# Designing a minibinder against a DUF4442 protein

The target is a DUF4442 domain-containing protein from Sphingobacterium.

Target sequence: MRYSPLALTWLLRVYPPFLFQGIWVKKISPGFKGAEVKIYKTLFNINTNKTLFGGTIFAAADPIFPILLDQYLQMTGFKKTVAWLKSSTIEFKKPGKTSLSYKVELPDQLLSECTEAIRSRGKIVKNFSLEIKDRYDELCAVVRCETYIRDLNFTFPPRNREAGQ

Starting binder: GEVTIRLGPDDSLEIEFDDDDEDVDPEKEFKEFYNLLRSNGVDPESAFEFVKNVAMIFLLIREKN

Predicted complex (target, then binder):
Amino acid sequence: MRYSPLALTWLLRVYPPFLFQGIWVKKISPGFKGAEVKIYKTLFNINTNKTLFGGTIFAAADPIFPILLDQYLQMTGFKKTVAWLKSSTIEFKKPGKTSLSYKVELPDQLLSECTEAIRSRGKIVKNFSLEIKDRYDELCAVVRCETYIRDLNFTFPPRNREAGQ
Amino acid sequence: GEVTIRLGPDDSLEIEFDDDDEDVDPEKEFKEFYNLLRSNGVDPESAFEFVKNVAMIFLLIREKN
Repeated sequence: MRYSPLALTWLLRVYPPFLFQGIWVKKISPGFKGAEVKIYKTLFNINTNKTLFGGTIFAAADPIFPILLDQYLQMTGFKKTVAWLKSSTIEFKKPGKTSLSYKVELPDQLLSECTEAIRSRGKIVKNFSLEIKDRYDELCAVVRCETYIRDLNFTFPPRNREAGQ
Repeated sequence: GEVTIRLGPDDSLEIEFDDDDEDVDPEKEFKEFYNLLRSNGVDPESAFEFVKNVAMIFLLIREKN
């Protein structure tokens, strides 16, 4: 289902895992080409040292690349797409003692490459990363996201005997 | 801080936050949310109640330090 950037922003803001974990989407860029997200410290997302739970930090990053790519592809003409995080790593560089934030941008060259790959092969796996920083702009986490994207209307060629090993 | 959220007589959202968050303007954002719901056919009272509930949760769960 395709949303406007504004509608998608509010869907994520009211999504209960985000709302109750203090994850706030500041904006979705025009064309779904980026996003800015803030993670507030709350009574429900801190550990005994009063720093943000690593699980909350990961939850804020988990859906962003799949959602942006899925909506971008639907905006450009793919009628039915699906995307999800196939695998991910998170590296915690320093404790989240303040609110945290991240900003992601999807360059036009990368989007063009993804679009062409989906058009020709029906699916791709693409790796992305983002940096999560505190209010002093100091790096607190790096997330690497292996993202799977598929055009549901693509007709895949029949499997051959060698592909079945 | 204090927050005021009410439905005006012209079906406009009246909202005021006593809030010092330098990154987020909640008054602007929640007015935008109300207008989004209204433009999608949600009646004024239902849009108001939903926006009010989300705004109250947003304020309740944030750290005030």

Every structure and every effect of a mutation described here is a computational prediction, not a measurement.

Candidate 1. F33M and L36K alter the binder's first helix, where F33 rests on target W10 and V14, and L36 on target L6 and W10. The pair is predicted to destabilize the complex greatly, so the starting design remains the incumbent. No reliable binding position emerges. Lost hydrophobic packing is a likely cause, though this comparison cannot separate the two mutations.

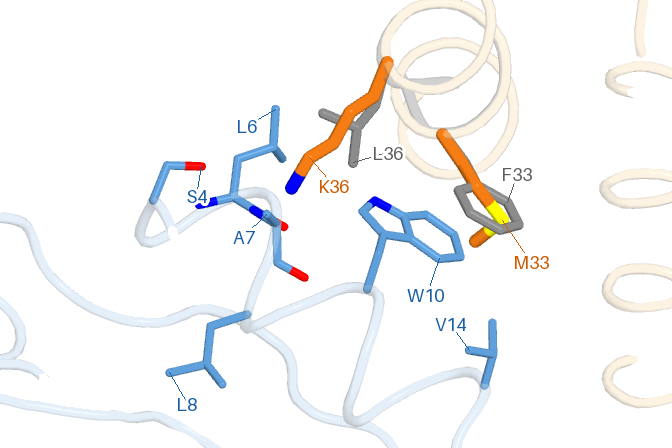
F33M and L36K overlaid on the earlier pose, with old side chains gray, new ones orange, and target residues, including L6, W10 and V14, blue. The close-ups each come from a single predicted structure, whose polar contacts are dashed; the description keeps to bonds found in a majority of the models.

Candidate 2. L36K alone puts a charge in place of the leucine touching target L6 and W10. It underperforms in silico and is dropped. The binder's placement becomes uncertain, plausibly because lysine's charged tip favors water over this nonpolar patch.

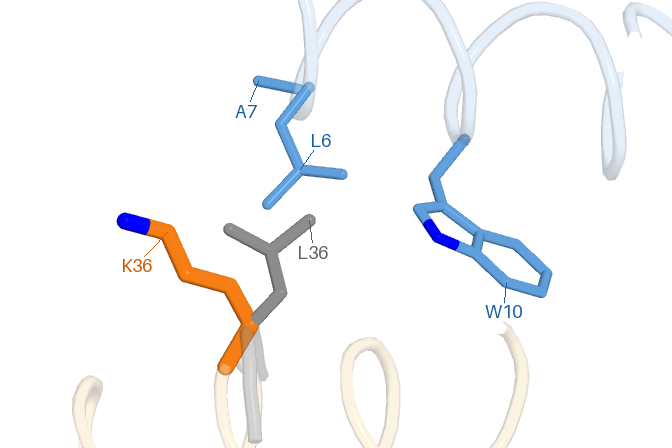
L36K beside target L6, A7 and W10.

Candidate 3. D23E lengthens a binder loop residue that touches target K38 and forms a salt bridge with it. The mutation is expected to hurt, and D23 stays. There is no dependable structure to inspect, but since the charge is unchanged, side-chain length or loop geometry may matter.

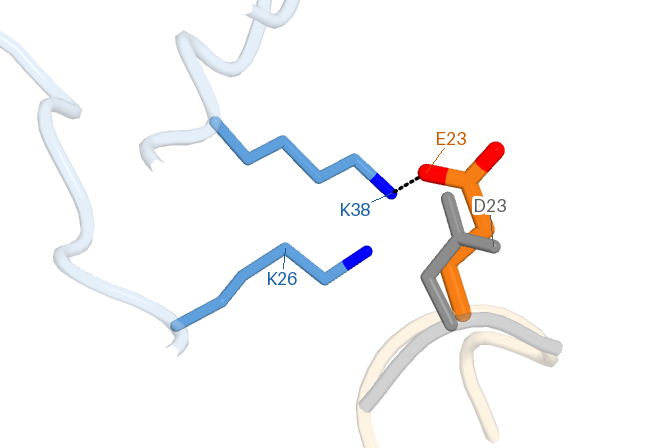
D23E near target K26 and K38.

Candidate 4. V24L enlarges a binder loop residue lying against target W24, while E32M replaces a first-helix glutamate that touches target L6 and hydrogen-bonds to target W10. Together they are predicted to destabilize the complex, and neither is kept. The binding arrangement is unresolved; crowding in the loop or loss of the hydrogen bond could be responsible.

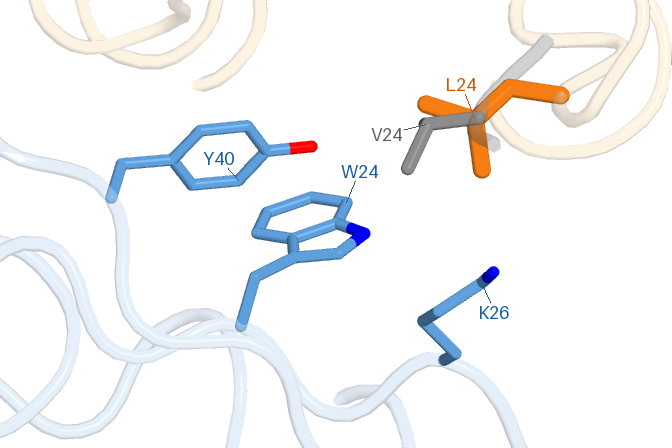
V24L with target W24, K26 and Y40.

Candidate 5. F58W enlarges an aromatic residue in the binder's second helix that sits against target W24 and Y40. It outperforms the starting design in silico and becomes the incumbent. The tryptophan keeps both partners, although binder V24 loses touch with target W24. The broader ring probably covers this aromatic surface more fully.

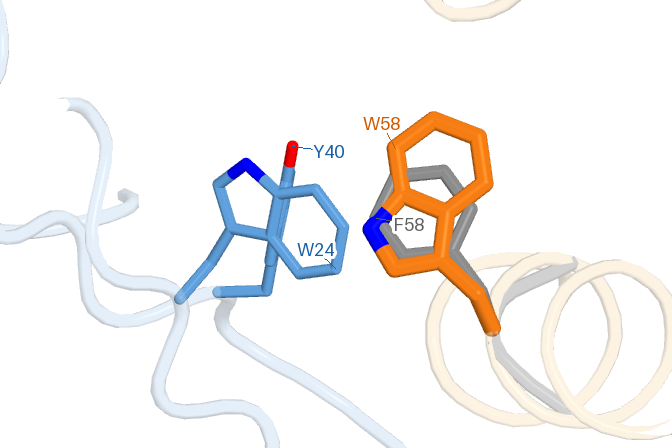
F58W against target W24 and Y40.

Candidate 6. F33M, now without L36K, exchanges the ring contacting target W10 and V14 for a flexible chain. It is expected to hurt severely and is discarded. The binder can no longer be placed with confidence. Methionine is also hydrophobic, which suggests that this site depends on phenylalanine's flat, rigid shape.

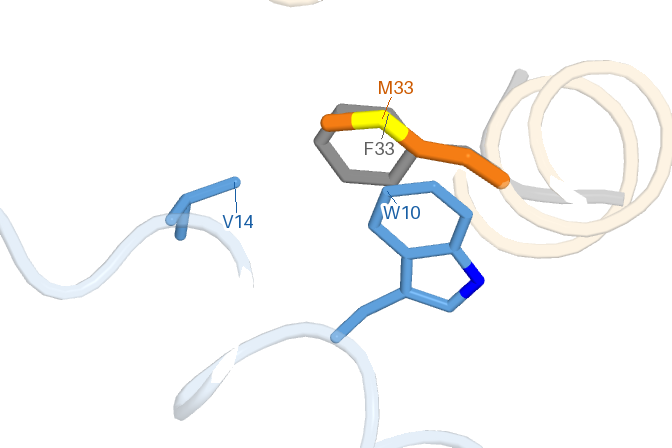
F33M beside target W10 and V14.

Candidate 7. L60F changes a second-helix leucine that has no consistent contact with the target. It is predicted to stabilize the complex greatly and joins F58W in the incumbent. The new ring meets target F44, binder V24 regains target W24, and binder E32 forms a salt bridge with target R13. Extending the interface onto another aromatic side chain likely explains much of the gain.

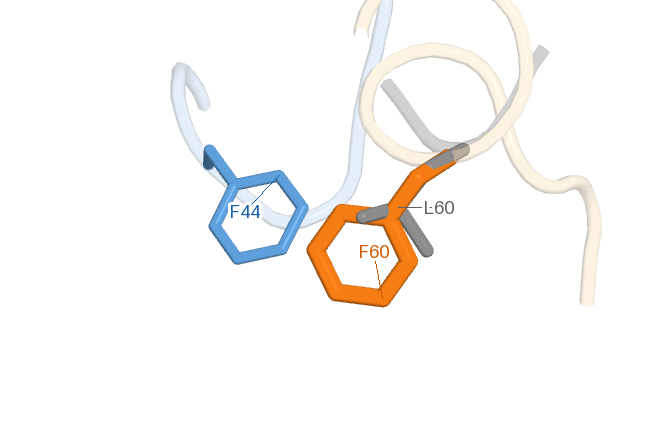
L60F with target F44.

Candidate 8. E29K reverses the charge of a first-helix residue that lies against target W10 and W24 and forms a salt bridge with target R13. It underperforms by a wide margin in silico, so E29 stays. No trustworthy pose results, perhaps because attraction to the arginine turns into repulsion.

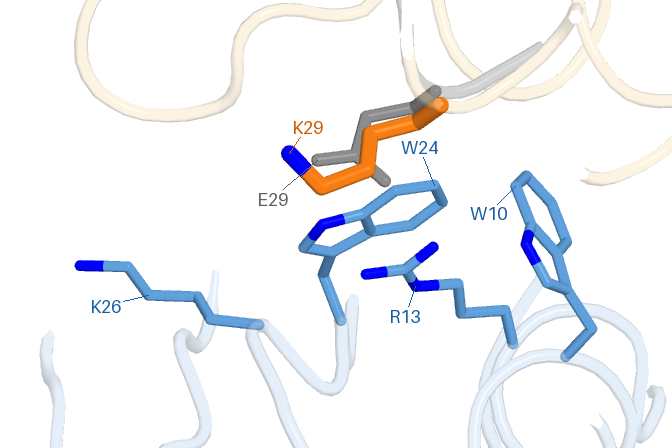
E29K among target W10, R13, W24 and K26.

Candidate 9. K64L replaces a lysine in the binder's terminal loop that makes no lasting target contact. It is expected to hurt and is not carried forward. The leucine does reach target L43 and F44, a seemingly suitable match, so the contacts do not explain the result.

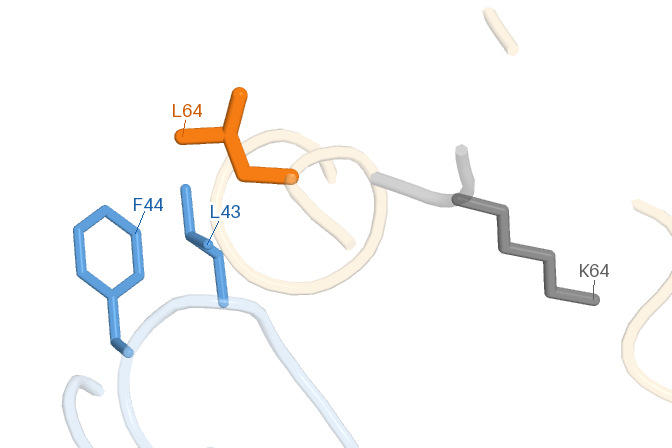
K64L near target L43 and F44, with the old binder overlaid on the new pose.

Candidate 10. R62W replaces the arginine that leans on target Y40 from the end of the second helix. It is predicted to destabilize the complex, and the incumbent stands. The tryptophan touches target L19, G22, I23, W24, Y40 and T42 and hydrogen-bonds to the backbone of that leucine. Binder F50 also gains target V14, and binder E63 engages target K41. However, binder L36, F60 and I61 lose target L6, F44 and F20, respectively. Accommodating the ring here may cost more than it returns.

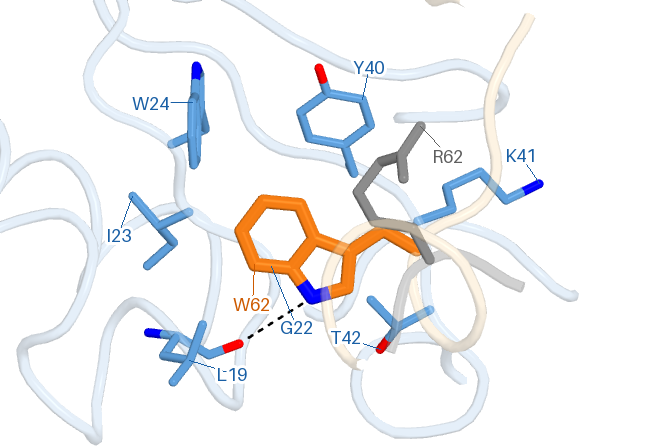
R62W among target L19, G22, I23, W24, Y40 and T42.

Candidate 11. F60T puts a small polar residue in place of the ring resting on target F44. It underperforms in silico, and F60 is retained. Threonine finds no stable partner, and the salt bridge from binder E32 to target R13 disappears. This supports the idea that position 60 needs the ring's reach.

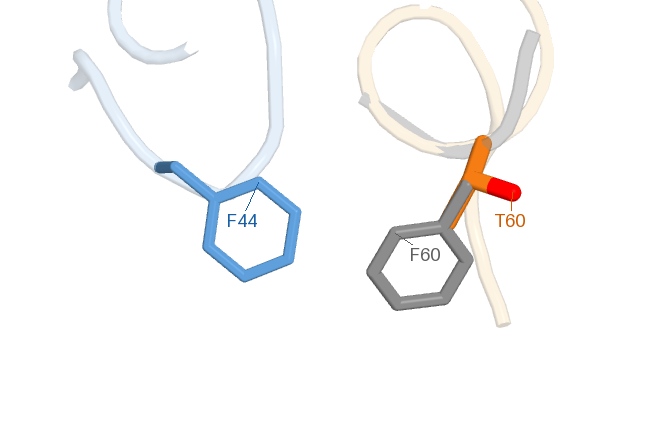
F60T beside target F44.

Candidate 12. F33N replaces the ring on target W10 and V14, while E63A shortens a binder loop residue that only grazes target L43. The pair is expected to hurt badly and is set aside. The predicted placement is unreliable. Given candidate 6, losing the phenylalanine is a plausible cause, but neither mutation is tested alone.

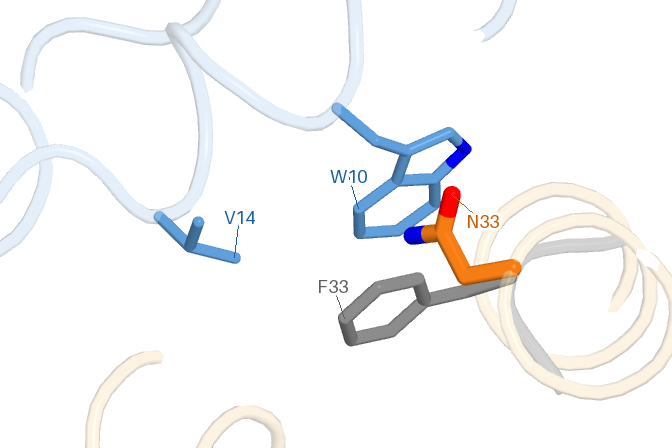
F33N overlaid on the earlier pose, near target W10 and V14.

Candidate 13. I61F introduces a ring where a second-helix isoleucine contacts target F20 and F44. It is predicted to destabilize the complex sharply and is rejected. Phenylalanine keeps the same partners, so the contacts leave this large effect unexplained.

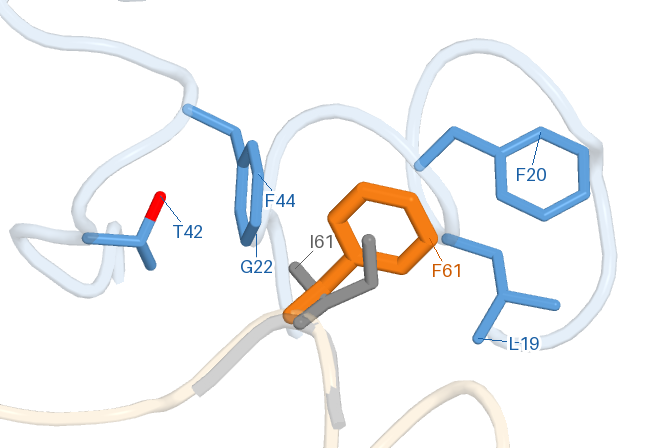
I61F with target L19, F20, G22, T42 and F44.

Candidate 14. I61W and R62L change adjacent binder residues, the first touching target F20 and F44 and the second target Y40. The pair outperforms the incumbent in silico, and both are kept. Binder W61 contacts target L19, G22, I23, W24, Y40, T42 and F44 and hydrogen-bonds to the backbone of target L19, while binder L62 stays on target Y40. Binder F50 gains target V14, and binder W58 and N65 hydrogen-bond to target Y40 and the target K41 backbone, respectively. Binder E32 loses its bridge to target R13, and binder L36 leaves target L6. Tryptophan may fill the site seen in candidate 10 more comfortably from position 61, since binder F60 keeps its contact, but the credit belongs to the pair.

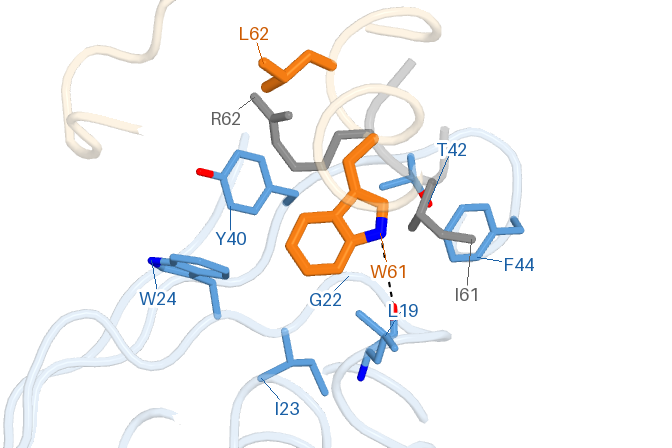
I61W and R62L with target residues including L19, W24, Y40 and F44.

Candidate 15. I5A trims a residue in the binder's first strand that has no persistent target contact. It is expected to help and enters the incumbent. Alanine also stays off the target, while binder F60 gains target L43 and binder N65 loses its hydrogen bond to target K41. The effect is presumably indirect, perhaps through the binder's own packing.

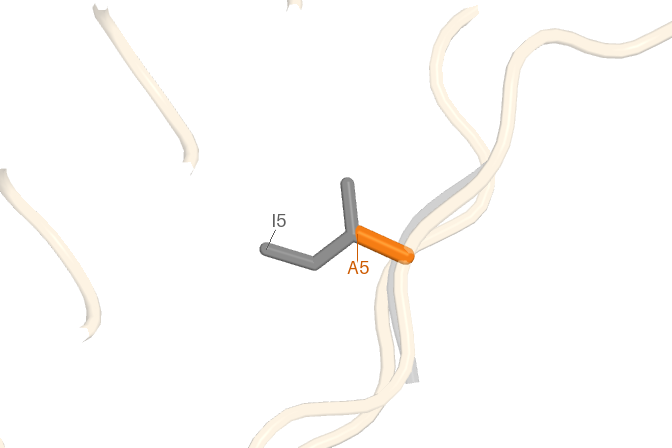
I5A, with no target residue close enough to be drawn.

Candidate 16. E29I substitutes a branched hydrophobic residue for the glutamate that touches target W10 and W24 and pairs with target R13. It underperforms heavily in silico and is dropped. No convincing pose forms. Together with E29K, this suggests that the negative charge itself is valuable, beyond simply avoiding repulsion.

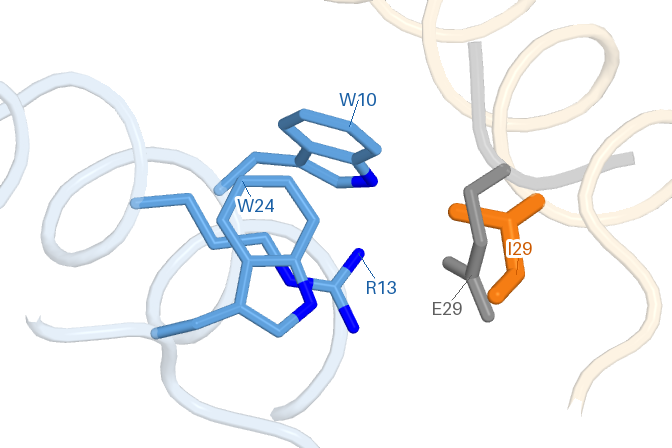
E29I near target W10, R13 and W24.

Candidate 17. E32P replaces the first-helix glutamate that contacts target L6 and hydrogen-bonds to target W10. It is predicted to destabilize the complex severely, so E32 remains. The bound structure is uncertain. Proline cannot make that side-chain hydrogen bond and, lacking a backbone NH, may also distort the helix.

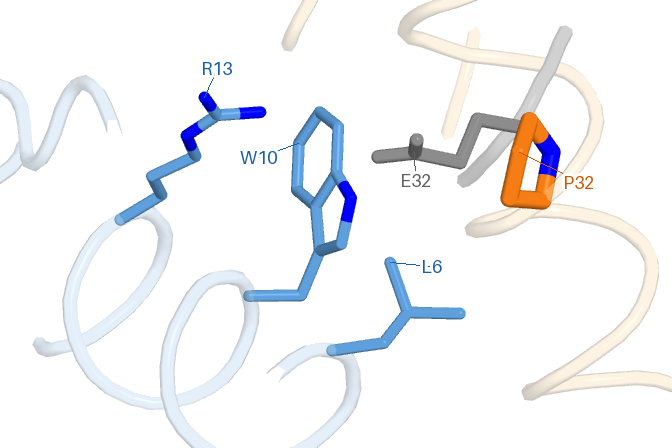
E32P beside target L6, W10 and R13.

Candidate 18. D21G removes a binder loop side chain that forms a salt bridge with target K38 and both touches and hydrogen-bonds to target Y40. It is expected to hurt and is not adopted. Glycine's backbone hydrogen-bonds to both residues, and binder E22 takes up a bridge to target K38. Yet binder D23 loses its packing against target K26 and K38, and binder F60 leaves target L43. A more flexible, rearranged loop probably compensates only in part.

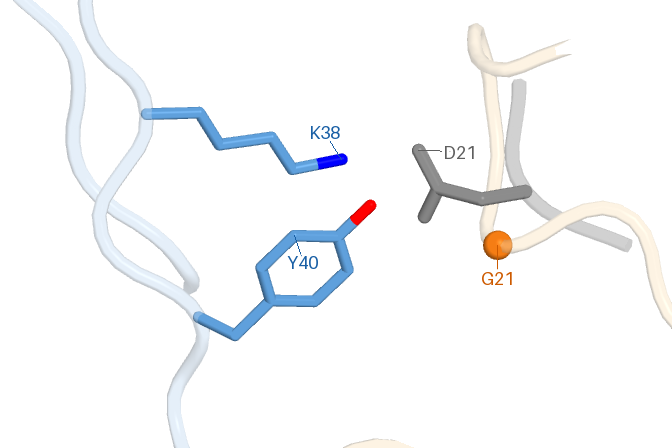
D21G with target K38 and Y40.

The best design overall is candidate 15, which carries I5A, F58W, L60F, I61W and R62L and far outperforms the starting binder in silico.

Final binder: GEVTARLGPDDSLEIEFDDDDEDVDPEKEFKEFYNLLRSNGVDPESAFEFVKNVAMIWLFWLEKN

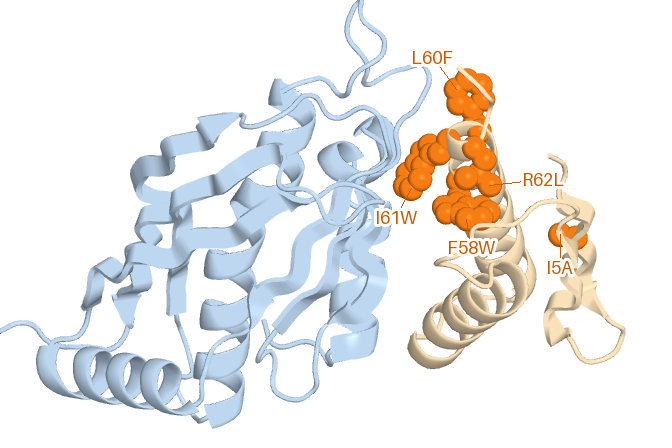
The final complex, with the target pale blue, the binder pale orange, and side chains that differ from the start as orange spheres.

Against this target, the predictions favor two helices presenting a largely hydrophobic face, supported by acidic residues. On the binder's first helix, they favor phenylalanine at 33 against target W10 and V14, leucine at 36 against target A7 and W10, and glutamates at 29 and 32 to engage target R13 and W10, respectively. In the preceding loop, aspartates at 21 and 23 suit the region around target K26, K38 and Y40.

On the second helix, they favor well-placed aromatic rings: tryptophan at 58 on target W24 and Y40, phenylalanine at 60 on target L43 and F44, and tryptophan at 61, accompanied by leucine at 62, reaching the backbone of target L19. Away from the interface, alanine is preferred to isoleucine at binder position 5.

The predictions argue against removing the binder's ring at 33 or 60 or its acid at 21 or 29, and against glutamate at 23, proline at 32 or lysine at 36. Nor do they reward hydrophobic groups everywhere: phenylalanine at 61, tryptophan at 62 and leucine at 64 all touch the target, yet each is expected to hurt.